The target was a DUF7344 domain-containing protein from Haladaptatus: MGNDSEDILYEILLDTSLDDDVYRALSSTPRRYTLYTLLEWDRISLDELADVLTGWLYASEYRMATAEDREQLLAELQRQHIRMLRKSGLVDYDPREELLVKPEFSPSVTRLLHWALKNEYGN

The starting binder was an antibody Fv: VH: EVQLVQSGAEVKKPGSSVKVSCKASGYTYSLEVSHWVRQAPGQGLEWIGEILLYDSDAKYNQKFKDRATLTVDKSTSTAYMELSSLRSEDTAVYYCARILLSIFGKLHYVWGQGTLVTVSS VL: DIQMTQSPSSVSASVGDRVTITCKASQSIGNYLAWYQQKPGKSPKLLIYKASNLASGVPSRFSDSGSGTDFTLTISSLQPEDFATYFCQQDLIPPWTFGGGTKVEIK

Predicted starting complex, target first:
Amino acid sequence: MGNDSEDILYEILLDTSLDDDVYRALSSTPRRYTLYTLLEWDRISLDELADVLTGWLYASEYRMATAEDREQLLAELQRQHIRMLRKSGLVDYDPREELLVKPEFSPSVTRLLHWALKNEYGN
Amino acid sequence: EVQLVQSGAEVKKPGSSVKVSCKASGYTYSLEVSHWVRQAPGQGLEWIGEILLYDSDAKYNQKFKDRATLTVDKSTSTAYMELSSLRSEDTAVYYCARILLSIFGKLHYVWGQGTLVTVSS
Amino acid sequence: DIQMTQSPSSVSASVGDRVTITCKASQSIGNYLAWYQQKPGKSPKLLIYKASNLASGVPSRFSDSGSGTDFTLTISSLQPEDFATYFCQQDLIPPWTFGGGTKVEIK
């Protein structure tokens, strides 16, 4: 028994059970946008990712990103987000090259990301 | 701007099959989902199914699952819908549609021009 | 499957009139509703998605109200280019289902 909104989401989003770690990875806007970026580019350096995410996340808030905003995001990526994404199996990370790489996604994961990106648009 | 161009009209006999193509021109994106919808003369719209271009994963309206096959050729950005065991009630205009998603762009819904399939003896 | 019931099936109207079209879902769809405009011989054109969001290039005279099961498309001041058939569509759960359509005709 779940709440009604959760049951509806499961019917749309799950052909199979997904690991709890996948849901935890998707609960954060920077982590979702990291995954969208990897779907388009397959790989990205951590430094480039910080640039891309800073531009994207702050464009929607009517303000210019500062160098401090970028540094804060980069620190959050290094401290928390990469670890959460690796634990979920959604990102491979090479710490020597500081390179994020997209693993092969299951159709269930790909459909979930498509739905999530569609829902980033609008209110 | 992305356009979807569908193959031309077809006249088919009952029991045969038809395969409709839908080619995207212009920029396309790996997160695209290609939908197929039909409209019988004077009727509303009916969803046949969808296919994820990234991995060719298809989902079908249960009504069509035994007769419809959706495929993609990712290299040419072309989606295909094949409907077998045709009957007169399959006479309709068949549309492809794509939802174009980009983290750097706007949400776009693009529809093909439609393909008339007429099933008669 | 979620059934979409649309009314009226047609309406005769003049330029400048306010036109309302209703759409009812057989179960709650939250705000996952889209509206389309279709002219004869043409493919559908998206007007509104996610119940309240105007698609790019759609004039502000088009609006939606409602949520859950009952939705209303309003054209606040009908223009000559608005004579067409309008469809609602639920976008919550496959199969994606459409209303039967409402034809807006010139009086």

The site of interest was mostly helical. One stretch ran from P107 through R111, H114 and K118 to a loop bearing Y121, and another offered Y36, L39, E40 and W41. Target residues appear here without a prefix, while H: and L: mark the binder's heavy and light chains, each numbered sequentially.

Every structure and outcome here was computed by a prediction model, with nothing measured in an assay. A script made each design by mutating the best one so far, the incumbent. The starting antibody had no reliable placement on the target, so its contacts were unknown.

The first design combined H:I99N and H:L101W in CDR-H3 with L:K50L and L:L92H in the light chain. Together they made predicted binding weaker. The antibody still had no settled position, leaving no contacts to explain the loss.

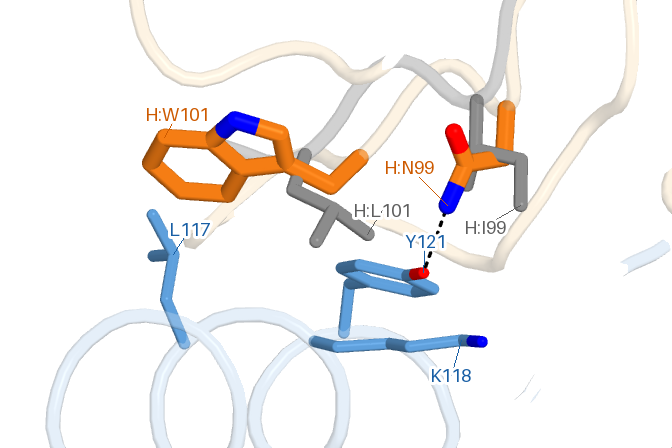
H:L101W and H:I99N near target L117, K118 and Y121, with the old binder overlaid on the new pose, old side chains in gray, new ones in orange and target residues in blue. Throughout, dashed lines are the polar contacts of just the one model drawn; the text goes by what most predictions agree on, which may be fewer bonds.

The second design tried H:L101Y, H:I103V, H:F104N and L:L92W on the starting sequence. With these mutations, the antibody was expected to bind worse. Its placement remained uncertain, and no single change could be blamed.

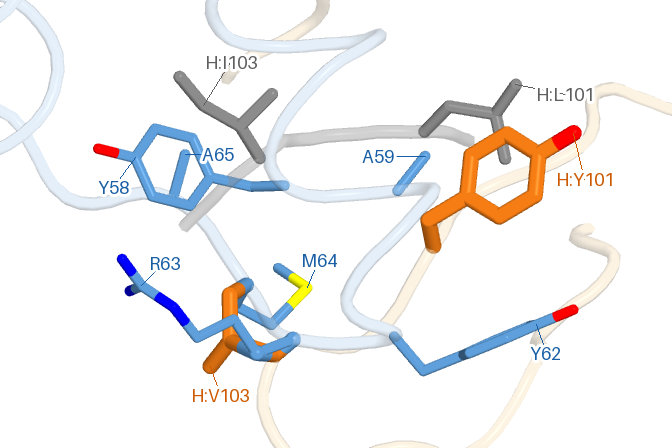
H:I103V and H:L101Y near target Y58, Y62 and R63, with the old binder overlaid on the new pose.

Next came H:L52F alone, exchanging a leucine in CDR-H2 for an aromatic ring. Given this mutation, the model expected diminished binding. There was no dependable structure to say why, and the starting antibody remained the incumbent.

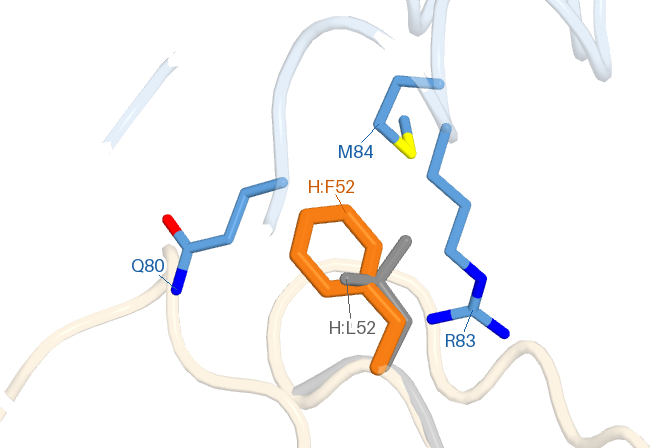
H:L52F near target Q80, R83 and M84, with the old binder overlaid on the new pose.

H:K106P replaced a flexible, positively charged lysine in CDR-H3 with proline. Predicted affinity stood above the incumbent's, and the mutation was carried forward. The antibody now took a well-defined position on the target, although the proline itself only grazed Y121. Because proline restricts the backbone, it may have favored a loop shape that presented its neighbors to the target. Removing a positive charge near a surface bearing K118 could also have helped.

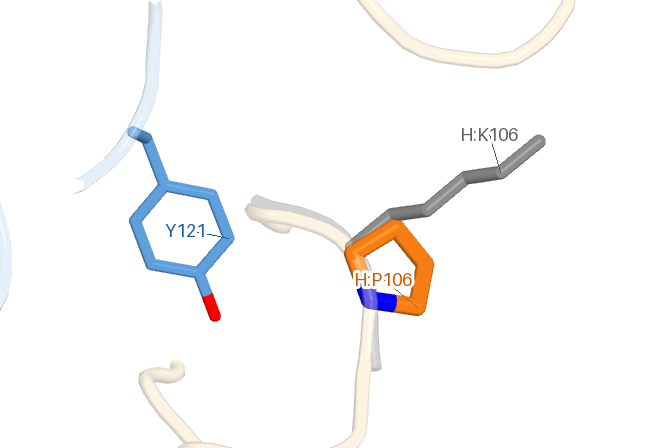
H:K106P beside target Y121.

The fifth design made H:D55W, H:K59N, H:S102K and H:Y109W. In the incumbent, H:D55 rested against P107 and H:K59 against R111. H:S102 hydrogen-bonded to E40 and, through its backbone, to Y121, while H:Y109 hydrogen-bonded to K118. The mutations made predicted binding much weaker, and the model could no longer place the antibody reliably. Lysine might look like a good partner for E40, but it may have been too long for a spot where serine already reached.

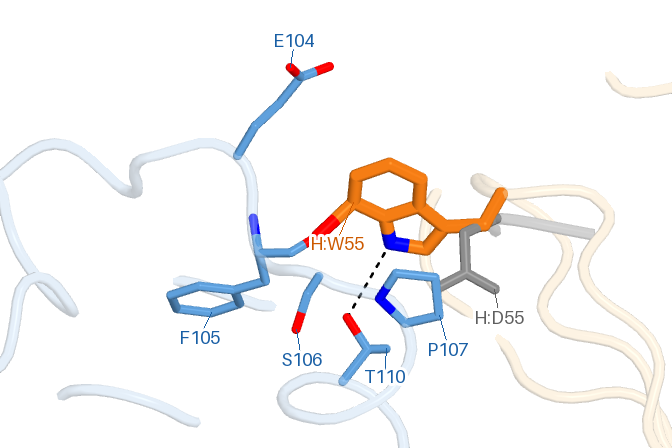
H:D55W among target E104, F105, S106, P107 and T110.

Another design combined H:S30R, H:L31I, H:K59E and H:Y109E. H:S30 had hydrogen-bonded to the backbone of L39, and H:L31 had nestled against L39, H114 and L117. H:K59 and H:Y109 had met R111 and K118, respectively. With these changes, the antibody was predicted to bind worse, and its position became uncertain. Putting glutamates near positive target residues was not enough here, perhaps because the CDR-H1 changes disturbed the fit around L39.

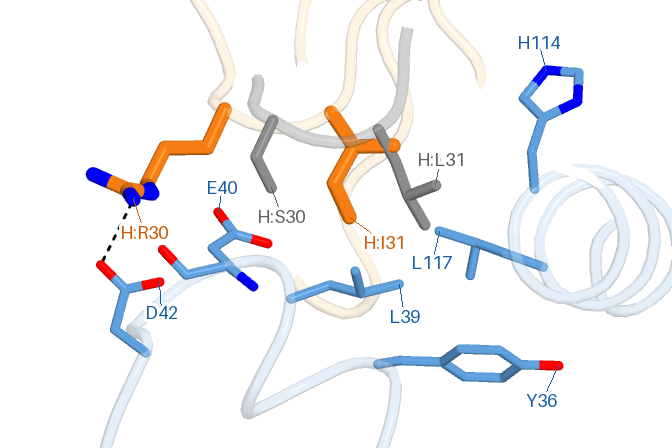
H:L31I and H:S30R near target L39, E40, H114 and L117.

H:E50Q, H:S102K and H:P106W came next. They altered a glutamate salt-bridged to R111, the serine bonded to E40 and Y121, and the proline at the edge of Y121. Given this set, the model expected greatly diminished binding. No clear docking arrangement survived. Glutamine cannot supply glutamate's charge and tryptophan lacks proline's backbone constraint, so either could have contributed, as could the lysine.

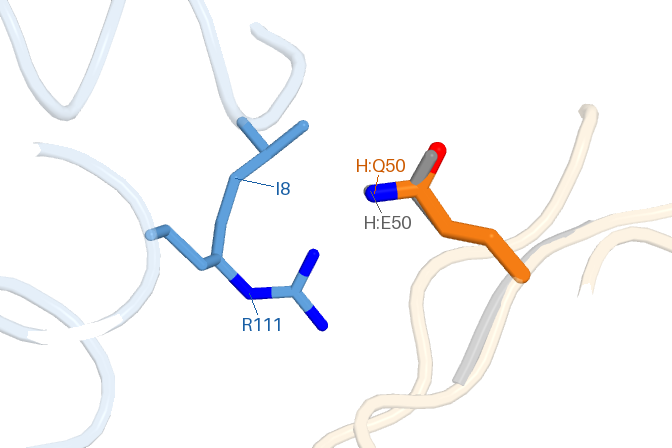
H:E50Q overlaid on the earlier pose, with target I8 and R111.

The eighth design carried H:L52W, H:I103S and H:G105F. H:L52 had lain across P107, T110 and R111, H:I103 had leaned on Y36, and the backbone of H:G105 had hydrogen-bonded to Y121. Modelled affinity fell far below the incumbent's, with no trustworthy pose. Serine would give up the nonpolar surface that suited Y36, and the new rings may have been hard to accommodate.

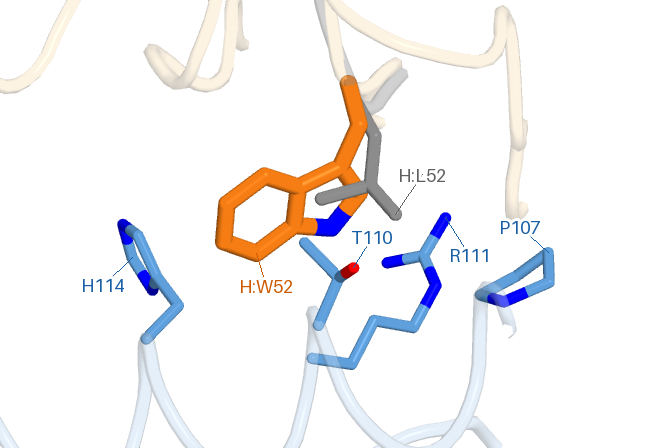
H:L52W overlaid on the earlier pose, with target P107, T110, R111 and H114.

H:S30N, H:F104Y, H:P106A and L:N53D followed. The serine had bonded to the L39 backbone, the phenylalanine had sat against W41 and V52, the proline had brushed Y121, and the asparagine had touched G122. These mutations made computed binding weaker and left the placement unresolved. An added hydroxyl may have suited the greasy W41 and V52 patch poorly, or alanine may have loosened the loop.

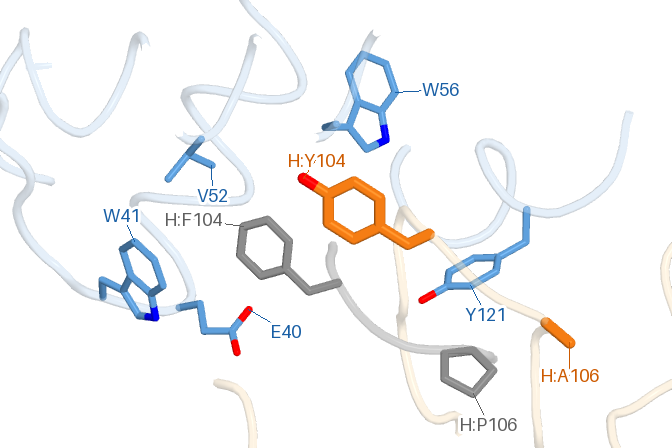
H:F104Y and H:P106A overlaid on the earlier pose, with target W41, V52 and Y121.

The tenth design made H:D57N, H:L101F and L:D91S. H:D57 had touched P107 and held R111 by a salt bridge and a backbone hydrogen bond. H:L101 had sat among H114, L117, K118 and Y121, and L:D91 had formed a salt bridge with K118. Once these changes were made, the antibody was expected to bind far worse, and the model was unsure where it sat. Removing negative partners from both R111 and K118 was a plausible cause, though the bulkier phenylalanine could also have mattered.

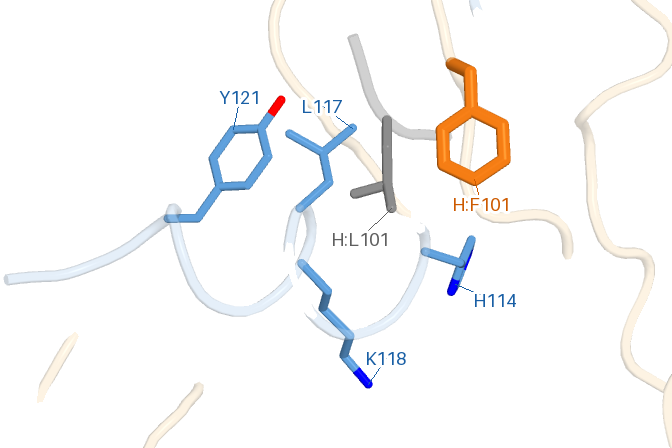
H:L101F overlaid on the earlier pose, with target H114, L117, K118 and Y121.

Then came H:D57M, H:A58W, H:L107V and L:Y49E. H:D57 had engaged P107 and R111, H:A58 had only skimmed R111, and both H:L107 and the framework residue L:Y49 had pressed against Y121. For this combination, the model expected sharply diminished binding and found no convincing placement. The design probably suffered from losing a charge pair at R111, thinning the packing around Y121, or both.

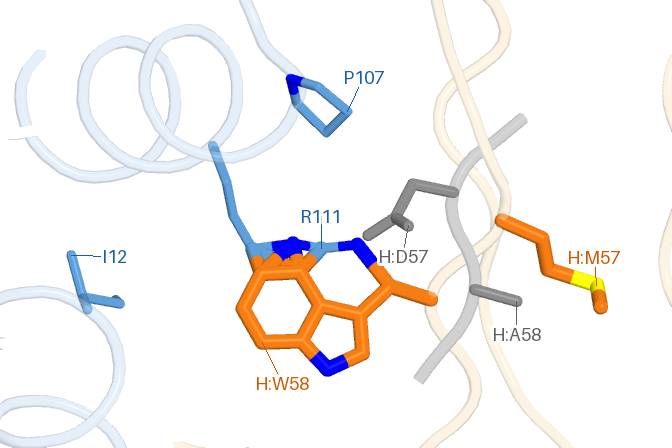
H:D57M and H:A58W near target I12, P107 and R111.

The twelfth design introduced H:Y54M, H:I99G and H:L107Q. H:Y54 had made only glancing contact with K102, as had H:I99 with H114 and K118, while H:L107 had rested on Y121. Predicted affinity stood below the incumbent's. The pose was too uncertain to explain this, although glycine could have made CDR-H3 floppier and glutamine would offer Y121 a more polar neighbor.

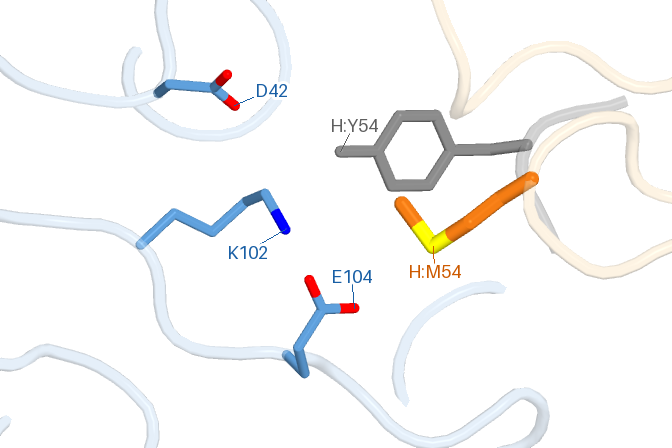
H:Y54M overlaid on the earlier pose, with target D42, K102 and E104.

H:S30A, H:G105R and H:L107Y changed the serine bonded to the L39 backbone, the glycine whose backbone bonded to Y121, and the leucine lying against Y121. They made predicted binding about the same, so the incumbent, with H:K106P alone, stayed. H:A30 lost the hydrogen bond and merely brushed L39, but H:R105 kept the backbone bond and H:Y107 kept the packing. Elsewhere, H:Y54 gained contact with T110 and L:L92 with I8, so gains and losses may have cancelled.

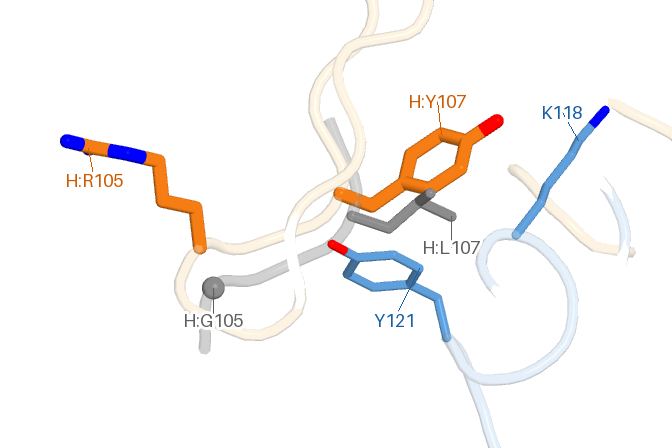
H:L107Y and H:G105R beside target K118 and Y121.

The next design joined H:S30A with H:L52F and L:Y32W. Besides the serine's bond to L39, this involved the leucine lying on P107, T110 and R111, and a tyrosine that touched W115 and N119 and hydrogen-bonded to the latter. With these mutations, the antibody was predicted to bind better, and it became the incumbent.

The pose shifted. H:F52 now lay against T110, R111 and H114, L:W32 met K118 and N119, and H:A30 lightly touched L39. H:Y27 reached E40, and H:L31 gained contact with L113 and a backbone hydrogen bond to H114, while H:D57 lost its backbone bond to R111. The larger aromatic surfaces may have fitted the helix better. Yet H:L52F alone had hurt the starting antibody, so any benefit from it presumably depended on context.

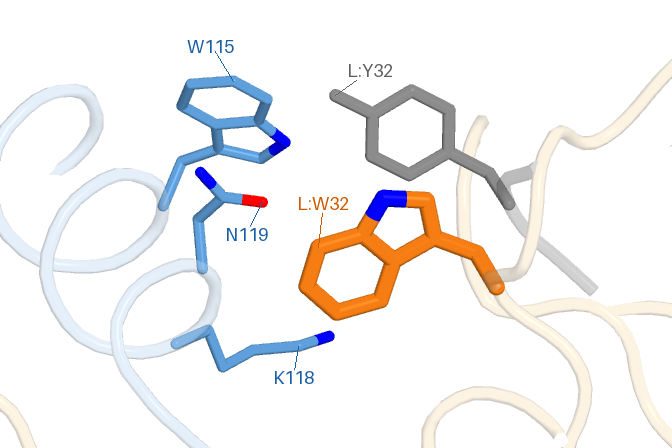
L:Y32W beside target W115, K118 and N119.

On that background came H:I99E, H:G105R and L:P94N. The isoleucine had been resting against K118, the glycine backbone had bonded to Y121, and the proline had just reached E11. Given these mutations, the model expected greatly improved binding, and all were kept.

H:E99 formed a salt bridge with K118 and a hydrogen bond to H114. H:R105 preserved the backbone bond, and L:N94 grazed R111. H:Y109 gained a hydrogen bond to K118 and H:A30 met E40, although H:Y29 lost touch with E40 and H:L31 with T110 and L113. Giving lysine and histidine a carboxylate partner in place of a hydrocarbon was an appealing explanation, but the glutamate was never tested alone.

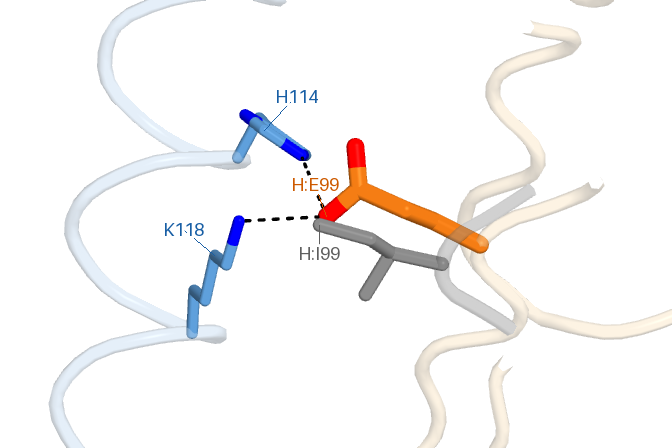
H:I99E beside target H114 and K118.

The sixteenth design made H:V33I, H:Y54D, H:A58T and H:H108E. H:V33 had touched H114, while H:Y54 had by now settled against F105, hydrogen-bonding to its backbone and to K102. H:A58 had skimmed R111, and H:H108 had no consistent target contact. Predicted affinity rose above the incumbent's, and this design took its place.

H:I33 stayed on H114, H:D54 only brushed K102, H:T58 still skimmed R111, and H:E108 found no lasting partner. L:W32 also lost a contact with W115. These contacts did not explain the gain, though the added negative charge might have suited the site's lysines and arginine.

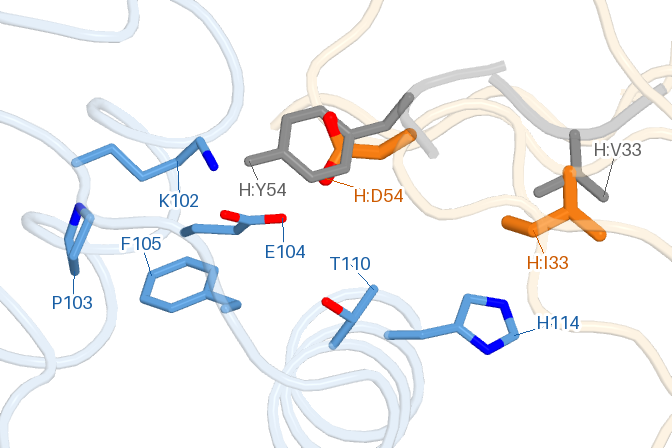
H:Y54D and H:V33I near target K102, F105, T110 and H114.

H:A30V, H:F52T and H:L101F were tried together. The alanine had fitted against L39 and E40, the phenylalanine against T110, R111 and H114, and the leucine among H114, L117, K118 and Y121. The mutations made predicted binding much weaker and were discarded. H:V30 kept only E40, H:T52 scarcely reached its former partners, and H:F101 lost H114 and Y121. H:Y27 also let go of E40, and H:E99 lost its hydrogen bond to H114. The fit around H114 seemed to have loosened, though the blame could not be divided.

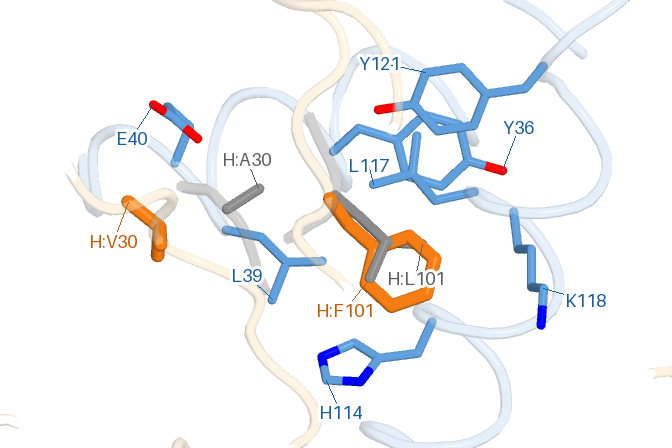
H:L101F and H:A30V near target L39, E40, H114, L117, K118 and Y121.

The best design overall was the sixteenth, predicted to bind far better than the start. It carried H:S30A, H:V33I, H:L52F, H:Y54D, H:A58T, H:I99E, H:G105R, H:K106P, H:H108E, L:Y32W and L:P94N.

Its sequence was: VH: EVQLVQSGAEVKKPGSSVKVSCKASGYTYALEISHWVRQAPGQGLEWIGEIFLDDSDTKYNQKFKDRATLTVDKSTSTAYMELSSLRSEDTAVYYCARELLSIFRPLEYVWGQGTLVTVSS VL: DIQMTQSPSSVSASVGDRVTITCKASQSIGNWLAWYQQKPGKSPKLLIYKASNLASGVPSRFSDSGSGTDFTLTISSLQPEDFATYFCQQDLINPWTFGGGTKVEIK

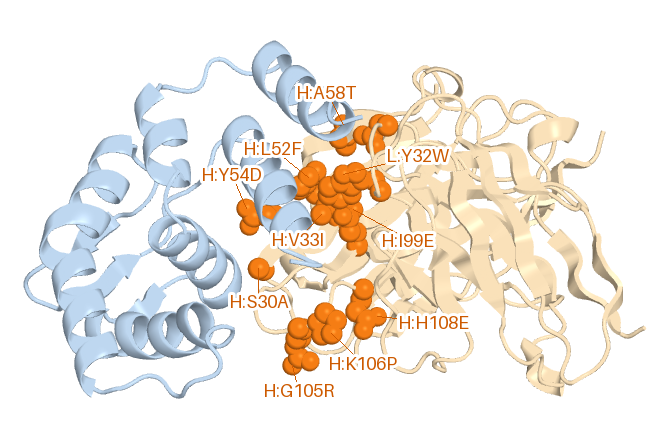
The whole final complex, with the target in pale blue, the binder in pale orange and side chains that differ from the start as orange spheres.

For this target, the predictions favored well-placed acidic side chains: H:E50 and H:D57 facing R111, and H:E99 and L:D91 facing K118. Around those charge pairs they favored nonpolar packing, with H:L31, H:I33, H:F52 and H:L101 surrounding H114, and L:W32 against K118 and N119. Hydroxyl groups supplied hydrogen bonds, from H:Y27 and H:S102 to E40 and from H:Y109 to K118.

In CDR-H3, proline at H:106 was the only improvement isolated by a single mutation. The favored loop laid hydrophobic H:I103 against Y33, Y36 and W56, and H:F104 against E40, W41 and V52. It held Y121 with leucines at H:101 and H:107 and with backbone hydrogen bonds from H:102 and H:105, where the latter accepted either glycine or arginine.

The predictions went against designs that removed the acidic partners of R111 or K118, put an aromatic ring at H:101 or lysine at H:102, or replaced the proline at H:106. Those changes always came with other mutations, so they are patterns to be wary of, with their individual costs still unknown.